Client: My target is a TlpA family protein disulfide reductase from Alphaproteobacteria, possibly just one domain of it.

Its sequence is: MPAALESLLPINPPKVMPKIVFQDPSGAPVTFANFKGKRVMAFFWSASCVPCLKTMTELNQMAEHYGGKAFEVVPISVDSTGSAGAKALLDRQKWPRLRAYADPSRQLATALGITQLPTTILVDTAGRASAVLLGPQPWDSPDFIGSISNLPTPKTN

My starting design is an 88-residue minibinder: MTADERRHLRKSIRFLRRLRAEGRLSDADFREAAAMIREVFSDAGLALPRPFGISPRRVALYTHAQIIRKFGIRGFDDEALRRAYDAV

The two are predicted to dock like this:
Amino acid sequence: MPAALESLLPINPPKVMPKIVFQDPSGAPVTFANFKGKRVMAFFWSASCVPCLKTMTELNQMAEHYGGKAFEVVPISVDSTGSAGAKALLDRQKWPRLRAYADPSRQLATALGITQLPTTILVDTAGRASAVLLGPQPWDSPDFIGSISNLPTPKTN
Amino acid sequence: MTADERRHLRKSIRFLRRLRAEGRLSDADFREAAAMIREVFSDAGLALPRPFGISPRRVALYTHAQIIRKFGIRGFDDEALRRAYDAV
């Protein structure tokens, strides 16, 4: 049986996330500074992205098991309909662990260089991008989650 | 494209050719994998790795790992993949 292959693209040194405002589930402004002290899994998606929708059932299961423990799961829709549009789709799909964050202007996604979806940015407790995951991932695999959970957590003052 | 990016694009295609020559990748799967590599090393594909300082070698290794999983290529763990890729 092959060992786990490269699971992520590490960012060395970690880079401070852009200070660009996006929307929280209520449509209110939020930045990555609001998540300091927490490891964040920022999952960028769109309602028109078939690979996104196919992997989001597994992402919801992962968020149920690990949300608020190993990672804060932050799904960020890039659709122009914002958090309201994302919430409608997430409710219809019955993914209650996936909260409707949004980047409707795509300013955040553009600043991060995100041109393909889904893309996931792992953000450390200091608000720095520490790794990237491109494309759908086996979110429901404990071996996979174990391998990405071993990323170093930086210590902040 | 930088010289290092061009080098790793070419090296990535050479790696796929070796796998095909060894009977580990069909002609059809080779064409699909080569297209994946070319997309990743396009300006659009590199838009994210470049500003994050992710080296072309790391991009190549990550993409080959995805290819190995997608096509069920046997005989690779991470160390074996890195060693085989670096050798081409």

What is the site like?

Consultant: It combines the target's N-terminal loop, from Ala4 to about Pro18, the stretch from Ala111 to Gln116, and strand residues including Ile121, Ala129, Val132 and Leu134. Much of it is hydrophobic, with charges at Glu6 and Lys15. All structures and binding outcomes here are computed, not measured. Each variant is compared with the template, meaning the best design so far.

Client: What does glutamine in place of Arg58, in binder helix 4, do?

Consultant: Predicted binding is about the same, so the template stays. Arginine rests against target Pro10, whereas glutamine only grazes Leu9 and Pro10, and binder Arg69 picks up contact with target Leu5. The arginine's packing seems dispensable or easily offset.

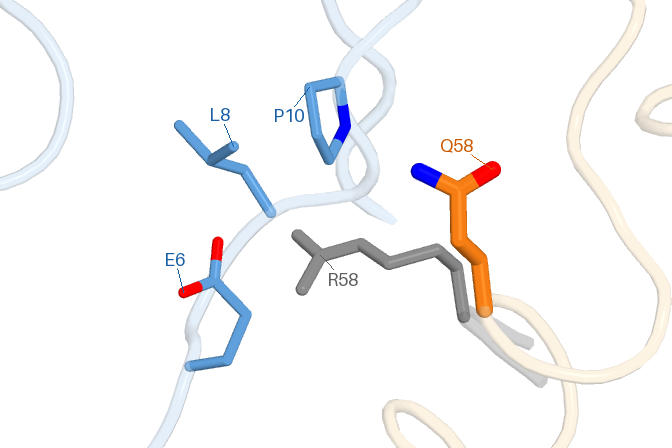
Glutamine in place of Arg58, with the old side chain gray, the new one orange, and target Glu6, Leu8 and Pro10 blue. These views use one predicted model apiece and draw its polar contacts as dashes; the text goes by what most predictions agree on, which may be fewer bonds.

Client: And asparagine in place of His64, in the same helix?

Consultant: This variant is predicted to bind better and becomes the template. Neither side chain keeps a lasting contact with the target, so the contacts don't explain the gain.

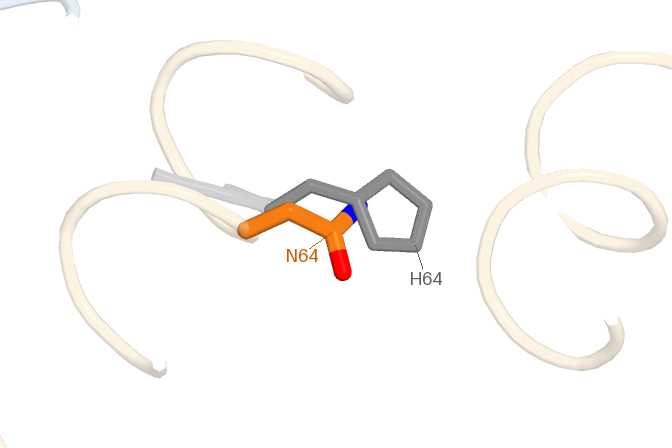
Asparagine in place of His64, with no target residue near enough to draw.

Client: What about tryptophan in place of Glu39, in helix 2?

Consultant: It is predicted to bind far worse. Glutamate only brushes target Gln116, yet with tryptophan the binder has no reliable placement. A bulky ring may fit this polar edge poorly, or the binder may need the charge.

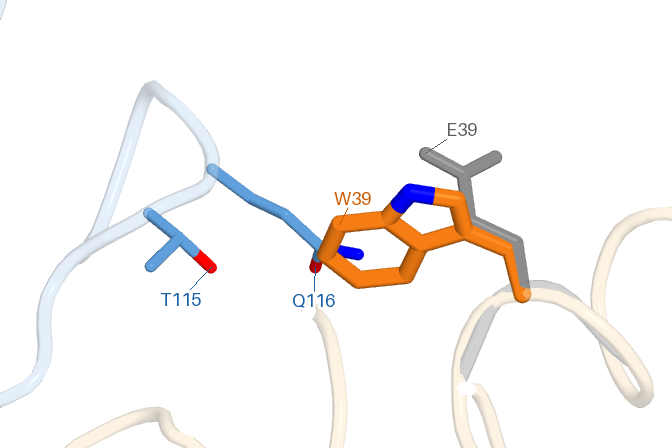
Tryptophan in place of Glu39, laid onto the earlier design's pose beside target Thr115 and Gln116.

Client: Valine in place of Phe52, in helix 3?

Consultant: Predicted binding is far weaker. The phenylalanine ring nestles among target Ile11, Lys15, Leu112 and Ala129, and with valine no convincing bound arrangement emerges. Valine is also hydrophobic, but probably too short to fill that space.

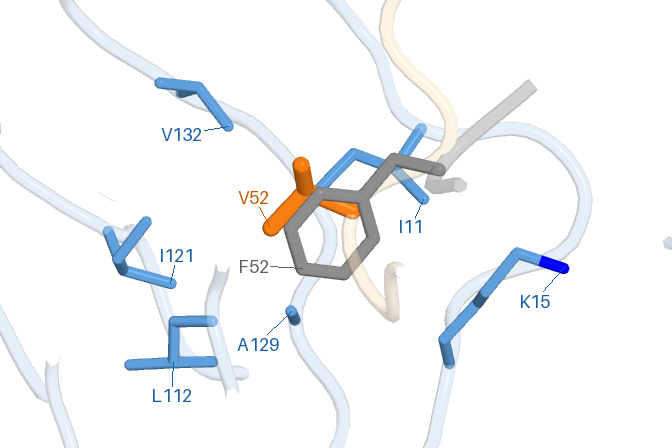
Valine in place of Phe52, among target Ile11, Lys15, Leu112, Ile121, Ala129 and Val132.

Client: How does asparagine in place of Arg58 fare?

Consultant: The swap is predicted to be harmless, though no improvement, and is not kept. In this template arginine touches target Pro10 and hydrogen-bonds to the Leu8 backbone, while asparagine hardly reaches Leu9. Those arginine contacts apparently contribute little.

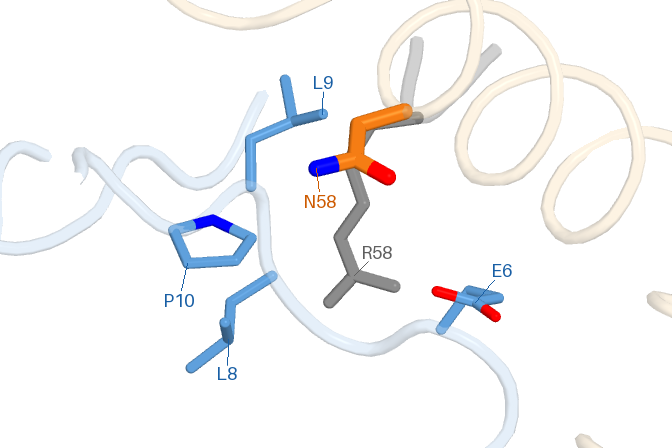
Asparagine in place of Arg58, near target Glu6, Leu8, Leu9 and Pro10.

Client: What about glutamine in place of Arg58 together with arginine in place of Ala80, in helix 5?

Consultant: The pair is predicted to boost binding, and both swaps join Asn64 in the template. Glutamine gives up the hydrogen bond to target Leu8 and only skims Leu9 and Pro10. Position 80 has no stable target contact before or after, but its neighbor Leu81 now meets target Leu5. Glutamine alone made no difference earlier, which hints at Arg80 or the combination, though no variant isolates Arg80.

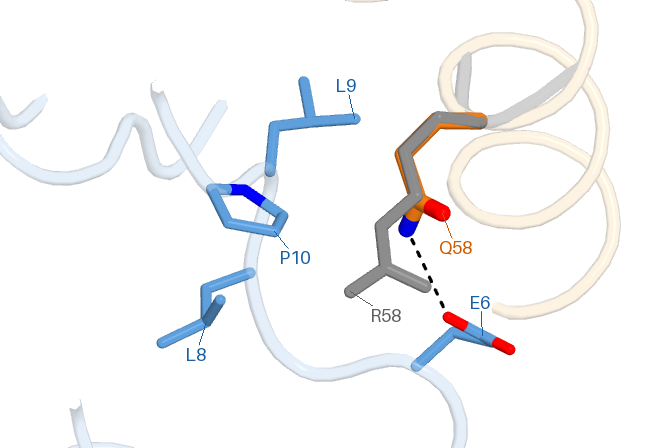
Glutamine in place of Arg58, beside target Glu6, Leu8, Leu9 and Pro10.

Client: And valine in place of Tyr62, in helix 4?

Consultant: That variant is predicted to bind more weakly. Tyrosine lies against target Ser7, Leu8, Leu9 and Leu134, and hydrogen-bonds to Gln137 and the Leu134 backbone. Valine reaches only Ser7 and Leu9. Elsewhere, binder Asp78 gains a hydrogen bond to the target backbone and Arg69 loses one. A long ring with a polar tip seems suited to bridging the target's loop and strand.

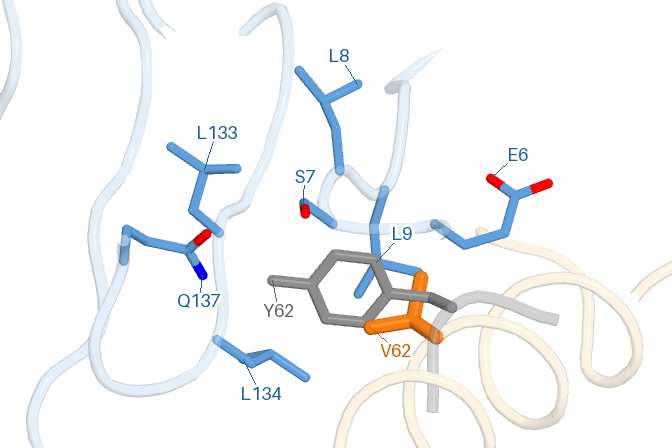
Valine in place of Tyr62, with target Glu6 through Leu9, Leu133, Leu134 and Gln137.

Client: Lysine in place of Arg82, in helix 5?

Consultant: This is predicted to diminish binding. Arginine forms a salt bridge with target Glu6, which lysine scarcely contacts. Positive charge alone appears insufficient, and arginine's reach and broad hydrogen-bonding tip probably matter.

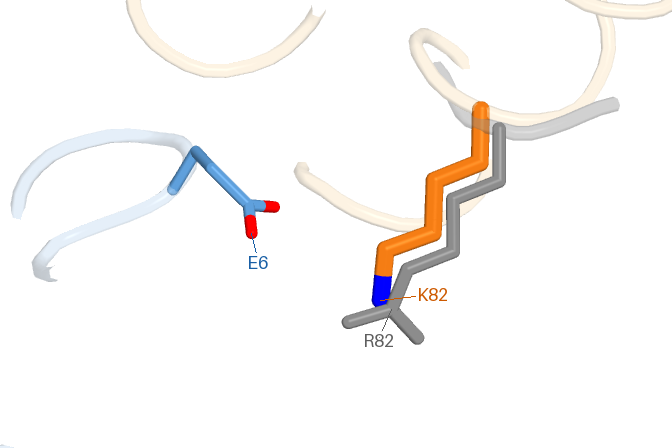
Lysine in place of Arg82, near target Glu6.

Client: What happens with methionine in place of both Ala47, in helix 3, and Arg82?

Consultant: Predicted binding is weaker. Position 47 shifts its contact from target Gly113 to Thr115, while Met82 loses the Glu6 salt bridge and just grazes Leu5. Binder Ile68 and Arg69 also lose their hold on the N-terminal loop, although Tyr62 and Gln66 gain contacts with Glu6. Losing the bridge is a plausible cause, given the lysine result, but either swap could contribute.

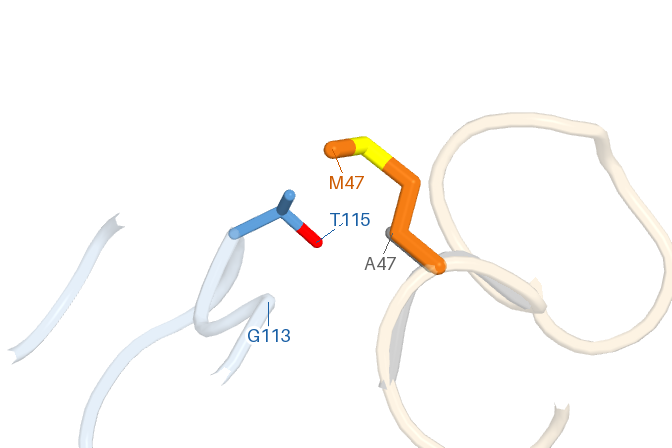
Methionine in place of Ala47, beside target Gly113 and Thr115.

Client: And histidine in place of Ala47, on its own?

Consultant: It is predicted to be harmful. Histidine keeps alanine's contact with target Gly113 and adds Thr115. Across the interface, binder Asp78 trades packing against target Glu6 for a hydrogen bond to the Leu5 backbone, and binder Leu81 leaves Leu5. A larger residue here may nudge the whole binder, so extra local contact need not help.

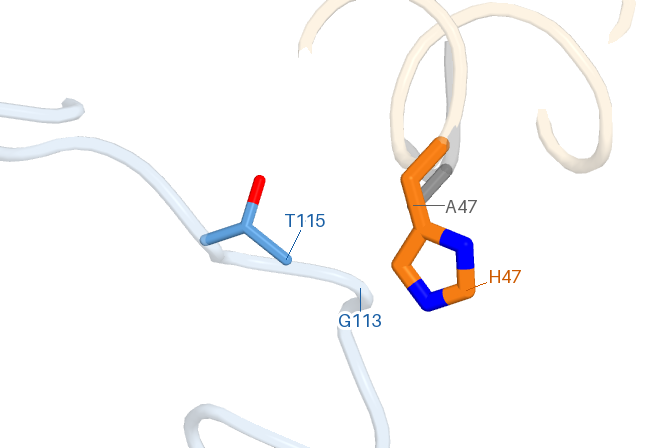
Histidine in place of Ala47, next to target Gly113 and Thr115.

Client: How about tyrosine in place of Pro51, in helix 3?

Consultant: This variant is predicted to bind far more tightly and becomes the template. The backbone hydrogen bond to target Lys15 remains, and the ring adds packing against Lys15, Ala111 and Leu112. Binder Phe52 now also reaches target Ile121 and Val132, and binder Ala44 settles against Thr115, though Arg69 loses its bond to the Glu6 backbone. Tyrosine probably covers surface that proline leaves open, and removing proline may also relax the helix.

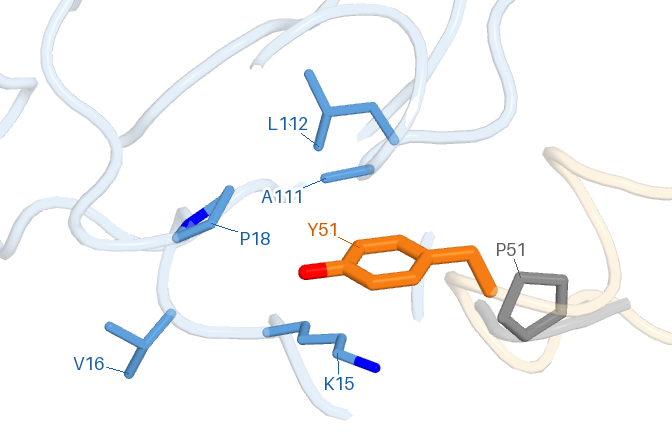
Tyrosine in place of Pro51, with target Lys15, Val16, Pro18, Ala111 and Leu112.

Client: Valine in place of Ala65, in helix 4?

Consultant: It is predicted to bind worse. Alanine fits against target Leu5 and Glu6, while valine retains only Leu5. Binder Leu61 and Tyr62 also lose Glu6, and Gln66 loses its hydrogen bond to target Leu134, despite new contacts from Gln58 and Arg69. The branched side chain may wedge the helix away from the loop.

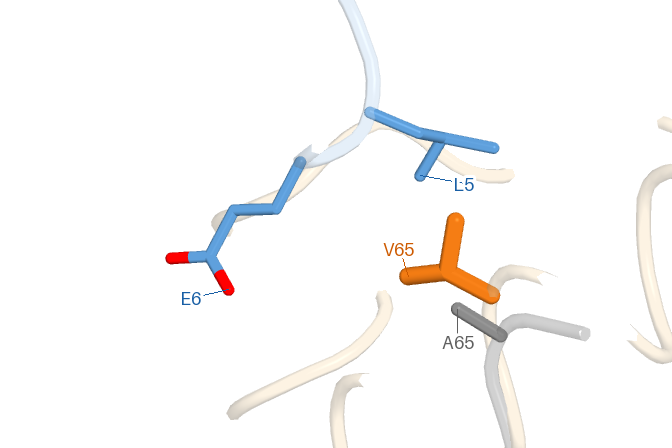
Valine in place of Ala65, beside target Leu5 and Glu6.

Client: What does valine in place of Phe52 do in the current template?

Consultant: Predicted binding is weaker, though the drop is smaller than before. Valine keeps target Ile11 and Lys15 but loses Leu112, Ile121, Ala129 and Val132. Binder Leu48 and Leu81 also lose packing, while Ile54 gains Val132. This time the binder still finds a pose, perhaps because Tyr51 supports it.

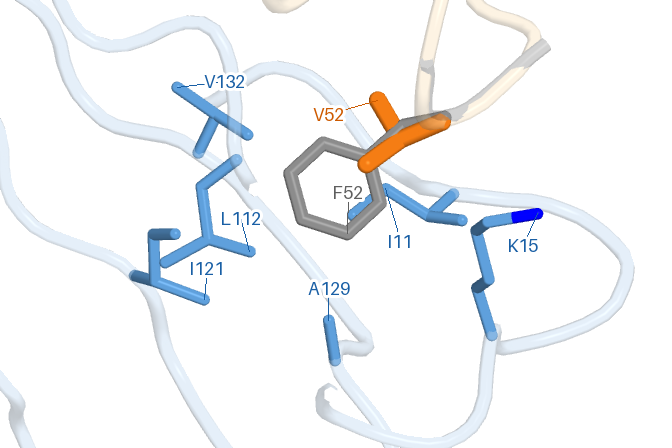
Valine in place of Phe52, shown with target Ile11, Lys15, Leu112, Ile121, Ala129 and Val132.

Client: And valine in place of Leu48, in helix 3, with phenylalanine in place of Leu61, in helix 4?

Consultant: Together they are predicted to diminish binding. Val48 still touches target Gly113, Ile114 and Val132, but the backbone-to-backbone hydrogen bond with Gly113 is gone. Phe61 loses leucine's contact with target Glu6, and binder Tyr62 and Ala65 part from Glu6 too. Both sides of the interface change, so neither swap can be singled out.

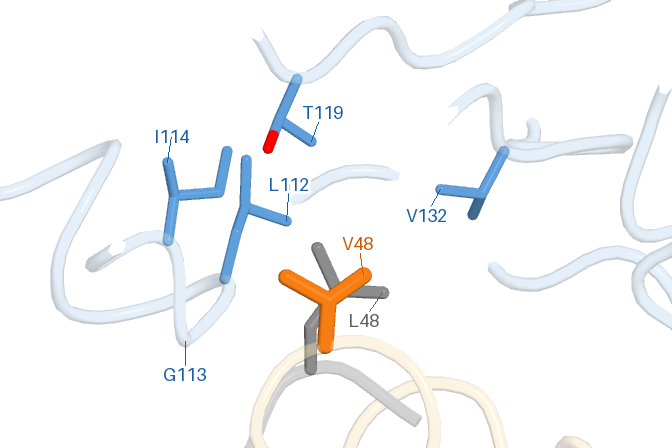
Valine in place of Leu48, among target Leu112, Gly113, Ile114, Thr119 and Val132.

Client: What about tryptophan in place of Ile54, in a loop, with glutamate in place of Tyr62?

Consultant: That variant is predicted to bind far worse. Isoleucine sits against target Leu9 and Ile11. Tryptophan keeps Leu9, trades Ile11 for Val132 and hydrogen-bonds to the Pro10 backbone. Glu62 retains only target Ser7 and Leu9, losing Glu6, Leu8 and Leu134, and the binder shifts position. A negative charge near leucines and Glu6 is probably unfavorable, but tryptophan's bulk may share the blame.

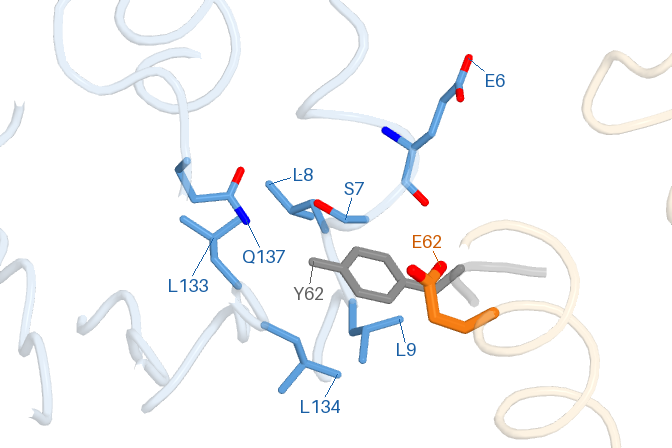
Glutamate in place of Tyr62, with target Glu6 through Leu9, Leu133, Leu134 and Gln137.

Client: Which design comes out best overall?

Consultant: The one carrying Tyr51, Gln58, Asn64 and Arg80. It is predicted to bind far better than the start, with a confidently modelled interface.

Its sequence is: MTADERRHLRKSIRFLRRLRAEGRLSDADFREAAAMIREVFSDAGLALPRYFGISPRQVALYTNAQIIRKFGIRGFDDERLRRAYDAV

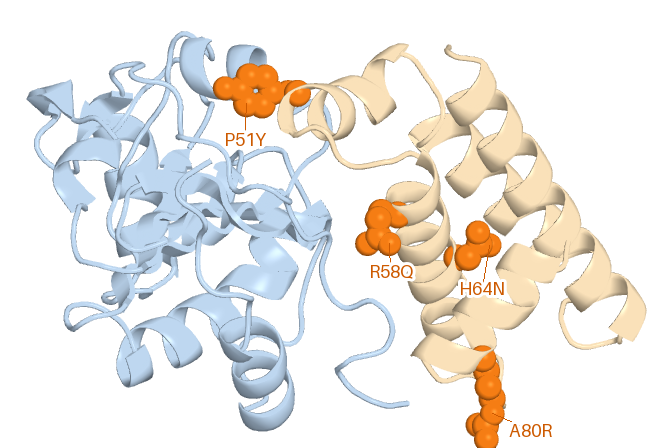
The whole final complex, with the target pale blue, the binder pale orange and the side chains that differ from the start as orange spheres.

Client: So what does this target want from a binder?

Consultant: The predictions favor aromatic side chains on its hydrophobic surface: binder Tyr51 against target Lys15, Ala111 and Leu112, Phe52 reaching Ile121, Ala129 and Val132, and Tyr62 spanning the N-terminal loop and Leu134. They also favor arginine at binder position 82 to pair with target Glu6, and small alanines at 47 and 65.

Binder Leu48, with its backbone bond to target Gly113, looks worth keeping, as do Ile54 and Leu61, though that evidence comes from paired swaps. Asn64 and the Gln58 and Arg80 pair are favored without a clear direct contact, and position 58 tolerates shorter polar residues.

The predictions argue against shrinking the rings at 52 or 62, enlarging 47 or 65, putting tryptophan at 39, or replacing Arg82, even with lysine.